# Tuning a nanobody against an archaeal MoaD/ThiS family protein

The target is a MoaD/ThiS family protein from a Euryarchaeota archaeon. Its site combines an exposed strand, two helical stretches and the adjoining loops.

Target sequence: MIHLTLLLYGPLQDQFGKKQMTMEIPENTTVLSLLAHLNLDPNLVKVAVNGQIVAKTLILVEESEIALLPPVSGG

Starting nanobody: EVQLVESGGGVVQPGGSLRLSCAASGFTFSSYVMSWVRQAPGKGPEWVSSISKDGLFRLYADSVKGRFTISRDNSKNTLYLQMNSLRPEDTALYYCARDPNLYRLLSLEVDPKHSSQGTLVTVSS

This is the structural model for those sequences.
């Protein structure tokens, strides 16, 4: 299990009712699997790991800060 | 009929521990995200923790992280909350809830079919 700090931005703060939360997840979880467990459409969310935008195929292998960013204004 | 029955509450001193259980029946337990919610006297409900269907994704409110551990045993239809390092502000009625997905319980939407009494936790100094 690895520990993540999940940071929520823009409309996601209202959707989740929080600015951040702590998660425990299995080792070798992909970003795509993380979004699926949060019931988020991967086409509507950009993901940054420790401040850098990453592909949804990235495998999460260490404790990280994960930012979930809505992709565009005007949607 | 959906039933959720909480147990394990009681009176403890600050720094103490309690383990809460939630026995589920009347639905396919392994098909639902499960959550613990608490309500302190005179306050609205507060989300505490959630766990994915397979038990592998676990979410915690900042107020309880590092002290509380959520778990489930799908073979026993039972949800657990291990509470360590209890503080007076943890005093509340604790109840479990089911949710079809993680993010709805973080917004404190409650399944209207859920009916339970909860289990009272009192931490007195």
């Amino acid at each position: 299990m690895i520990h993540l700090t999940l940071l929520l931005y823009g409309p996601l703060q209202d959707q989740f009712g929080k600015k951040q939360m702590t998660m425990e997840i299995p080792e070798n979880t992909t970003v795509l699997s993380l979004l699926a467990h949060l019931n988020l459409d991967p086409n509507l969310v950009k993901v940054a790991v420790n401040g850098q935008i990453v592909a949804k195929t990235l495998i999460l292998v260490e404790e990280s800060e994960i930012a979930l960013l809505p992709p565009v204004s005007g949607g | 009929e959906v039933q959720l029955v909480e147990s394990g509450g009681g009176v403890v001193q600050p720094g103490g521990s309690l383990r809460l259980s939630c026995a589920a029946s009347g639905f396919t337990f392994s098909s639902y995200v499960m959550s613990w919610v608490r309500q302190a006297p005179g306050k609205g409900p507060e989300w505490v923790s959630s766990i994915s269907k397979d038990g592998l994704f676990r979410l915690y409110a900042d107020s309880v992280k590092g002290r509380f551990t959520i778990s489930r045993d799908n073979s026993k239809n039972t949800l657990y909350l291990q509470m360590n390092s209890l503080r007076p502000e943890d005093t509340a009625l604790y109840y479990c809830a089911r949710d079809p997905n993680l993010y709805r319980l973080l917004s404190l939407e409650v399944d209207p079919k859920h009916s339970s009494q909860g289990t009272l936790v009192t931490v007195s100094s």

All structures and binding effects here are computed rather than measured, so they may be mistaken. Numbering is sequential along each chain, with no antibody scheme.

The starting binder is the initial running best. Its Arg58 and Tyr60 pair backbone to backbone with target Glu24 and Thr22, while its Phe57 lies between the strand and a helix.

## R58S and S107T

Should we expect R58S with S107T to leave binding intact, or change it? The predicted change is for the worse.

Binder Arg58 forms a salt bridge with target Glu24, which serine cannot do, while binder Ser107 only grazes target Phe16. The lost charge may matter, but the variant has no reliable pose to confirm this.

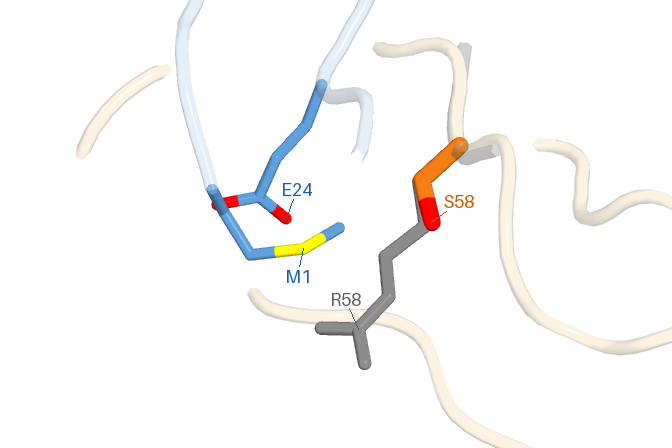
R58S near target Met1 and Glu24, with the old side chain gray, the new one orange and target residues blue. Each close-up shows one of several predicted models, with close polar atoms joined by dashes; the text counts only contacts that most of the models share.

## L56Y

What consequence does L56Y have for binding? Predicted binding becomes weaker.

Binder Leu56 rests against target Pro26. A larger ring may fit less easily there, though the variant's placement is uncertain.

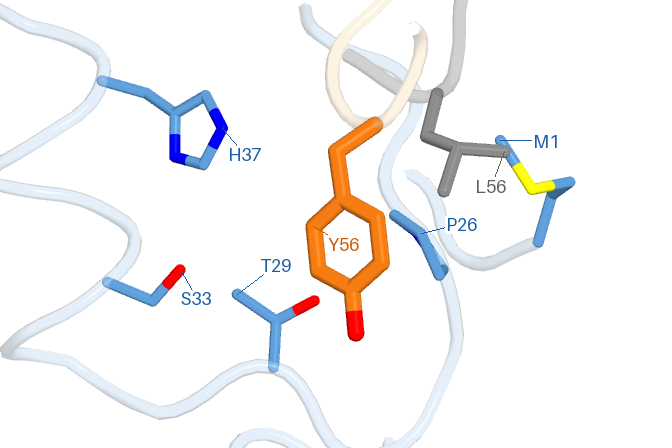
L56Y with target Pro26, Thr29 and His37.

## L102I

What's the binding outcome of L102I? No meaningful shift is predicted.

Both isomers merely brush target His37 and Leu38, so moving the branch probably changes little. The binder keeps Leu102.

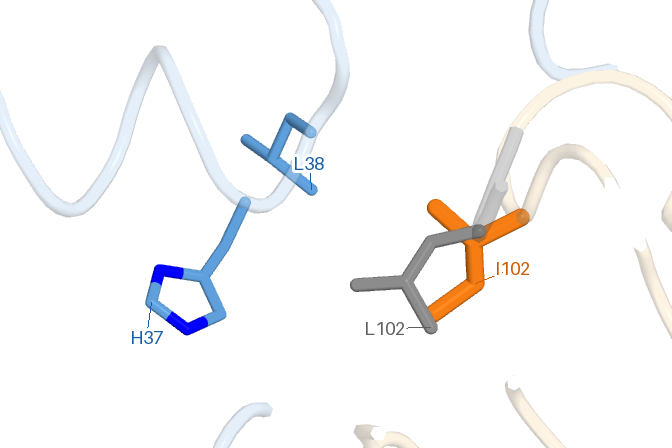
L102I beside target His37 and Leu38.

## D54R and L56F

Would one anticipate weaker binding than the running best with D54R and L56F? Yes, far weaker binding is predicted.

Binder Asp54 lightly touches target His37, and binder Leu56 meets target Pro26. The mutations reverse a charge and add bulk; without a dependable pose, neither can be singled out.

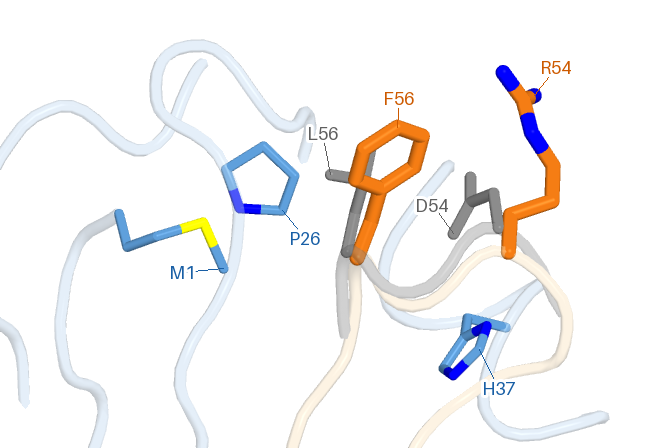
D54R and L56F with target Met1, Pro26 and His37.

## F57N and R58T

If F57N and R58T were adopted, would they be worth keeping? No, predicted binding declines sharply.

Binder Phe57 nestles among target Met23, Ile25, Pro26, Thr29, Leu34 and His37. Asparagine probably suits this largely nonpolar patch poorly, and threonine cannot keep the salt bridge to target Glu24. The new contacts are uncertain.

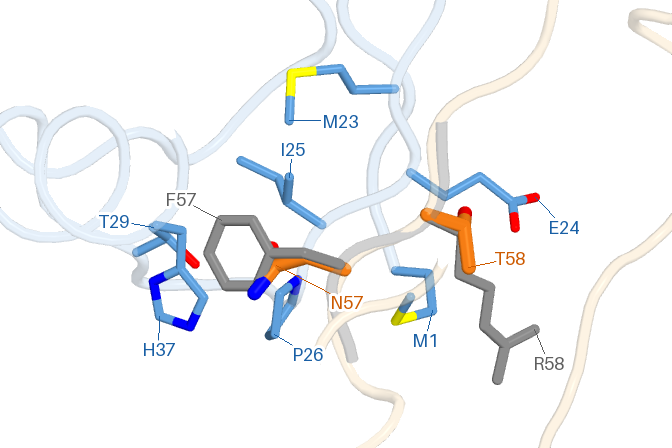
F57N and R58T laid onto the earlier pose, near target Met23, Glu24 and Ile25.

## F57E and S107A

Is the interaction likely to be reinforced by F57E and S107A? No, it is predicted to be badly undermined.

No trustworthy pose emerges. Putting a charge against target Met23 and Ile25 plausibly costs more than altering the faint contact with target Phe16, but this step does not separate the two.

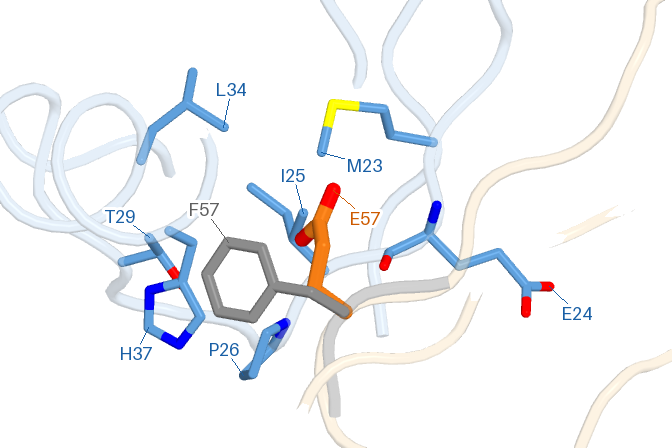
F57E laid onto the earlier pose, among target Met23, Ile25 and Leu34.

## V33Y and F57L

Should we expect V33Y with F57L to leave binding intact, or change it? The prediction is a large change for the better, making this the running best.

Binder Val33 has no steady contact, whereas Tyr33 reaches the backbone of target His37 with a hydrogen bond. Binder Leu57 stays hydrophobic, fitting against target Met23, Ile25, His37 and Leu38.

Nearby, binder Asp54 gains a hydrogen bond to target His37 and binder Leu102 settles onto target Leu38, although binder Arg58 loses its salt bridge. The pair may seat the binder better against this helix.

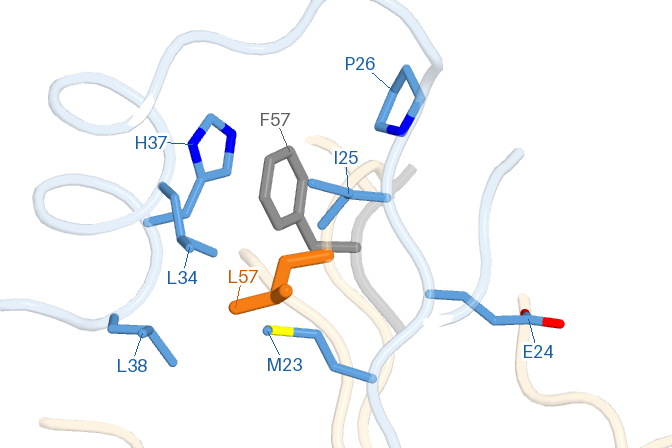
F57L among target Met23, Ile25, His37 and Leu38.

## L56I and L102I

What consequence do L56I and L102I have? Modelled binding becomes weaker.

The isoleucines meet target Pro26 and Leu38 respectively, just as the leucines do, so the contacts leave the decline unexplained.

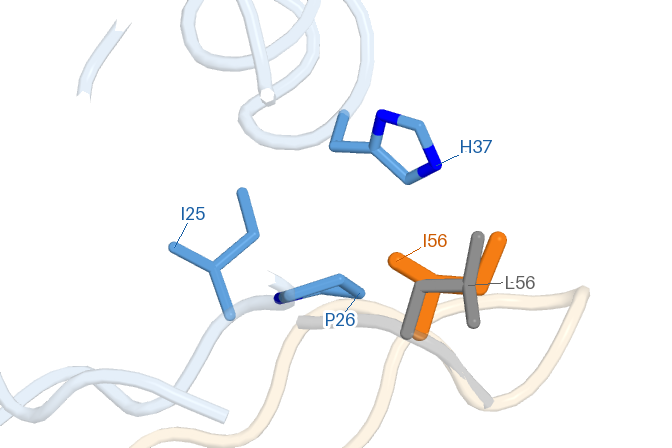
L56I with target Ile25, Pro26 and His37.

## L56Y and L106T

What's the binding outcome of L56Y with L106T? A large predicted reduction.

Binder Tyr56 keeps target Pro26, adds target His37 and hydrogen-bonds to target Thr29. However, binder Leu106 covers target Phe16 and Met21, while threonine only skims target Gly17. The lost hydrophobic packing may outweigh the added contacts.

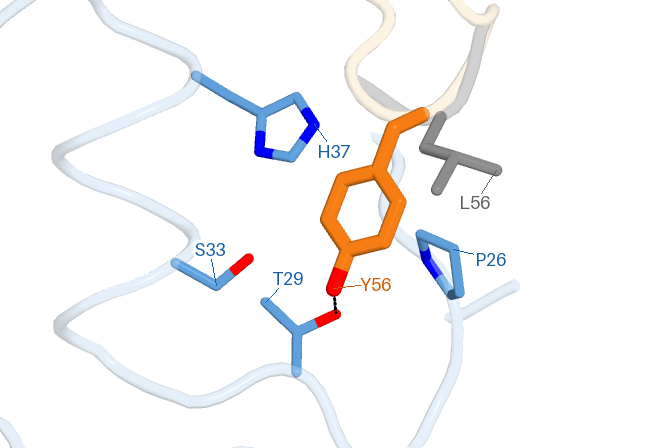
L56Y beside target Pro26, Thr29 and His37.

## Y103A and L106K

Would one anticipate weaker binding with Y103A and L106K? Yes, weaker binding is expected.

Alanine gives up binder Tyr103's contacts with target Gln15 and Phe16. Binder Lys106 lies against target Gly17 instead of Phe16 and Met21. Both mutations plausibly uncover nonpolar surface.

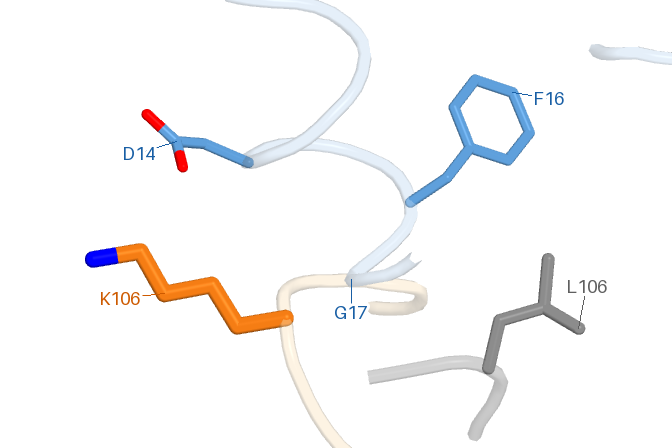
L106K near target Asp14, Phe16 and Gly17, with the old binder laid onto the new pose.

## Y103I

Would Y103I be worth keeping? No, computed binding declines.

Isoleucine still meets target Gln15 and Phe16, but binder Leu106 loses its hold on that phenylalanine. The tyrosine ring may therefore support its neighbor's packing too.

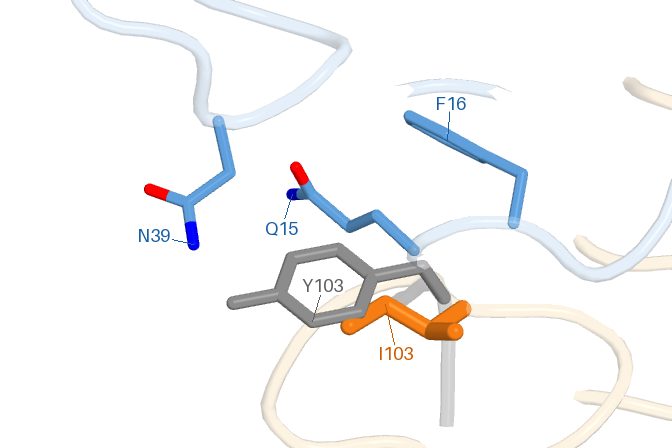
Y103I with target Gln15, Phe16 and Asn39.

## L56A and Y103T

Are L56A and Y103T likely to reinforce the interaction? No, they are predicted to weaken it greatly.

Binder Ala56 retains target Pro26 and adds His37, but binder Thr103 loses target Phe16 and scarcely reaches Gln15. Losing the ring is a plausible cause, though both side chains shrink.

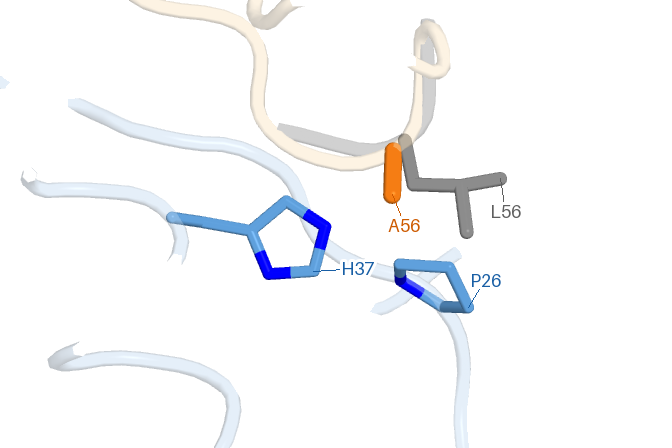
L56A beside target Pro26 and His37.

## R58D and Y103S

Should R58D with Y103S leave binding intact, or change it? Predicted binding changes much for the worse.

Aspartate would bring a negative charge near target Glu24, and serine lacks the ring that covers target Gln15 and Phe16. Both explanations are tentative because the variant cannot be placed reliably.

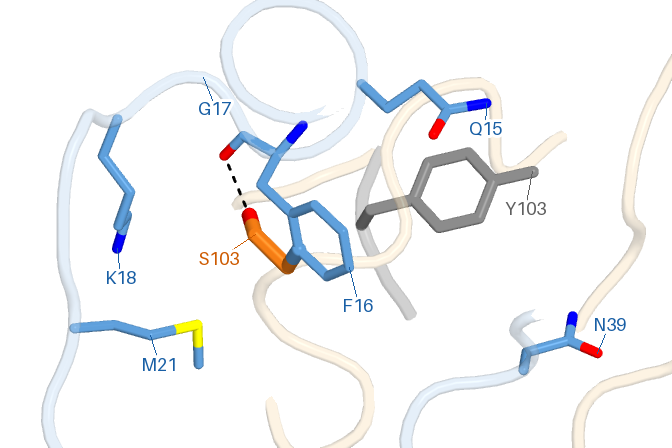
Y103S with target Gln15, Phe16 and Asn39.

## S107Q

What consequence does S107Q have? Predicted binding becomes stronger, and Gln107 joins the running best.

Binder Ser107 hardly reaches target Phe16 and Gly17. Glutamine hydrogen-bonds to the backbone of target Asp14 and Gln15, suggesting that a longer polar side chain bridges the gap.

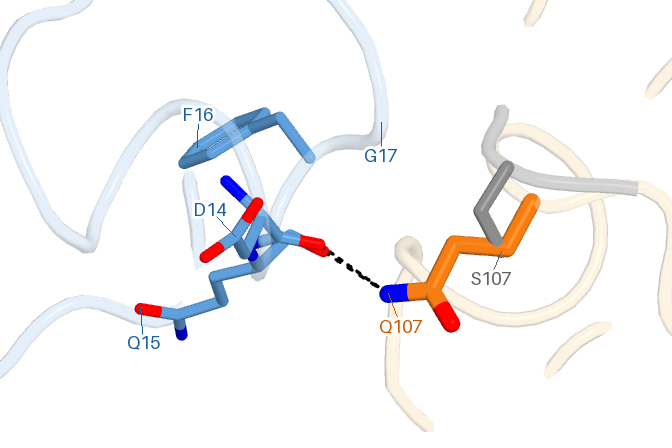
S107Q with target Asp14, Gln15, Phe16 and Gly17.

## R58M and N101L

What's the binding outcome of R58M with N101L? A steep predicted reduction.

Binder Arg58 leans on target Met1 and pairs with Glu24, while binder Asn101 hydrogen-bonds to target Asn39. These bonds involve backbone atoms and could in principle survive mutation. With no credible new pose, the cause stays open.

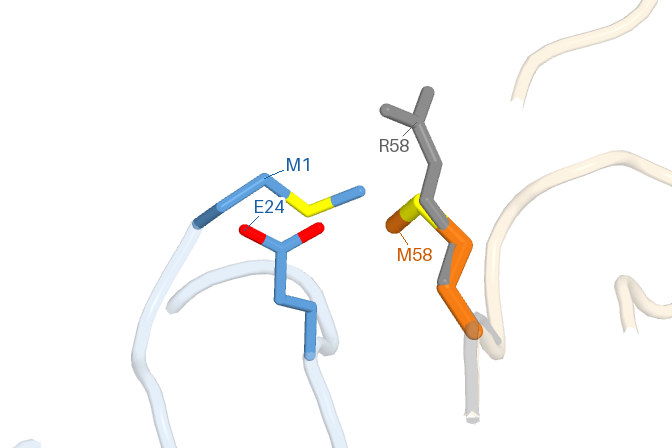
R58M laid onto the earlier pose, near target Met1 and Glu24.

## L106I and Q107R

Would one anticipate weaker binding with L106I and Q107R? No, better binding is predicted, and both enter the running best.

Binder Ile106 keeps target Phe16 and trades a backbone hydrogen bond with target Lys18 for packing against Lys18 and Met21. Binder Arg107 still bonds to target Asp14's backbone and lies along Phe16. It releases target Gln15, which gains a hydrogen bond from binder Tyr103. Broader packing may explain the pair's advantage.

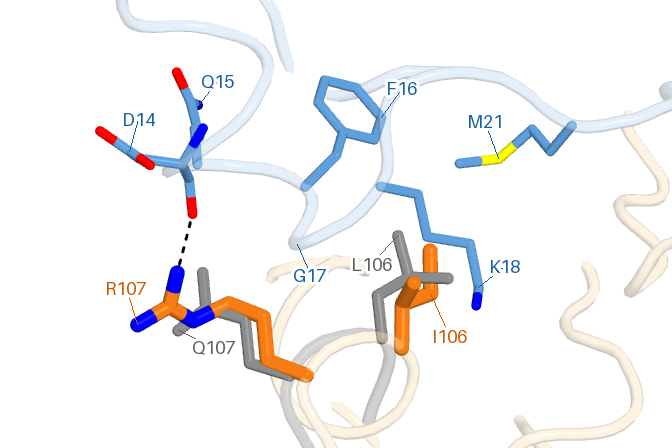
L106I and Q107R with target Asp14, Phe16, Lys18 and Met21.

## Y33L

If Y33L were adopted, would it be worth keeping? No, predicted binding falls sharply.

Binder Tyr33 bonds to target His37's backbone and rests on Asn39. Leucine makes no steady contact, and binder Asn101 also loses its bond to target Asn39. This lone mutation suggests that tyrosine's reach and hydroxyl matter.

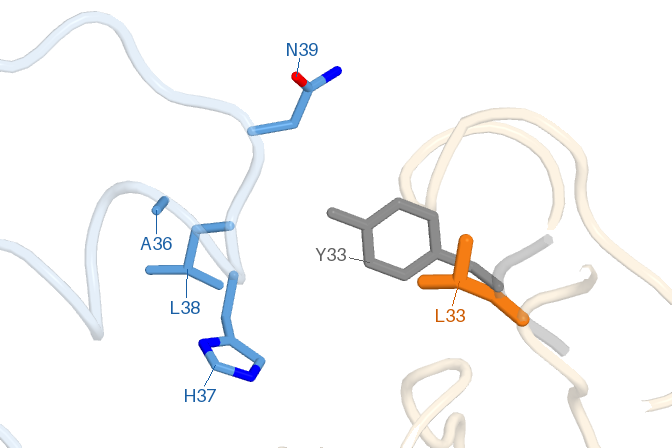
Y33L near target His37, Leu38 and Asn39.

## S52D and L102F

Are S52D and L102F likely to reinforce the interaction? No, the modelled interaction is much weaker.

Binder Asp52 hydrogen-bonds to target His37, which serine only grazes, and binder Phe102 still meets target Leu38. Binder Arg58 even regains its salt bridge. Yet binder Asp54, Asn101 and Tyr103 lose hydrogen bonds to target His37, Asn39 and Leu38 respectively. The new contacts seem to displace a more useful network.

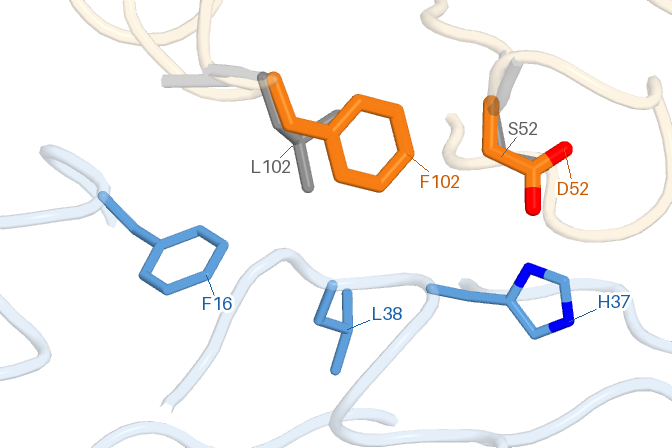
S52D and L102F with target Phe16, His37 and Leu38.

## What this target wants

The best design overall carries V33Y, F57L, L106I and S107R, and is predicted to bind far better than the start.

Its sequence: EVQLVESGGGVVQPGGSLRLSCAASGFTFSSYYMSWVRQAPGKGPEWVSSISKDGLLRLYADSVKGRFTISRDNSKNTLYLQMNSLRPEDTALYYCARDPNLYRLIRLEVDPKHSSQGTLVTVSS

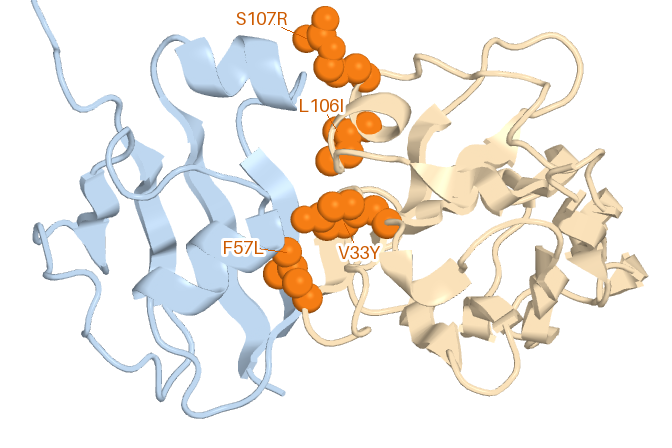
The final complex, with the target pale blue, the binder pale orange and side chains that differ from the start as orange spheres.

Along the target's strand, the predictions favor keeping binder Arg58 and Tyr60 for backbone pairing, with leucines at 56, 57 and 59 covering nonpolar surface. Around target His37 to Asn39, they favor hydrogen bonds from binder Tyr33, Asp54 and Asn101, supported by Leu102. Around target Phe16, they favor a binder with tyrosine at 103, a branched hydrophobic residue at 106 and a long hydrogen-bond donor at 107.

They disfavor replacing binder Leu56 or either tyrosine at 33 and 103. Variants with polar residues at 57 or 106, without Arg58, or with Asp52 and Phe102 also fare worse, though that evidence comes from paired mutations. Added contacts alone are no guarantee of better predicted binding.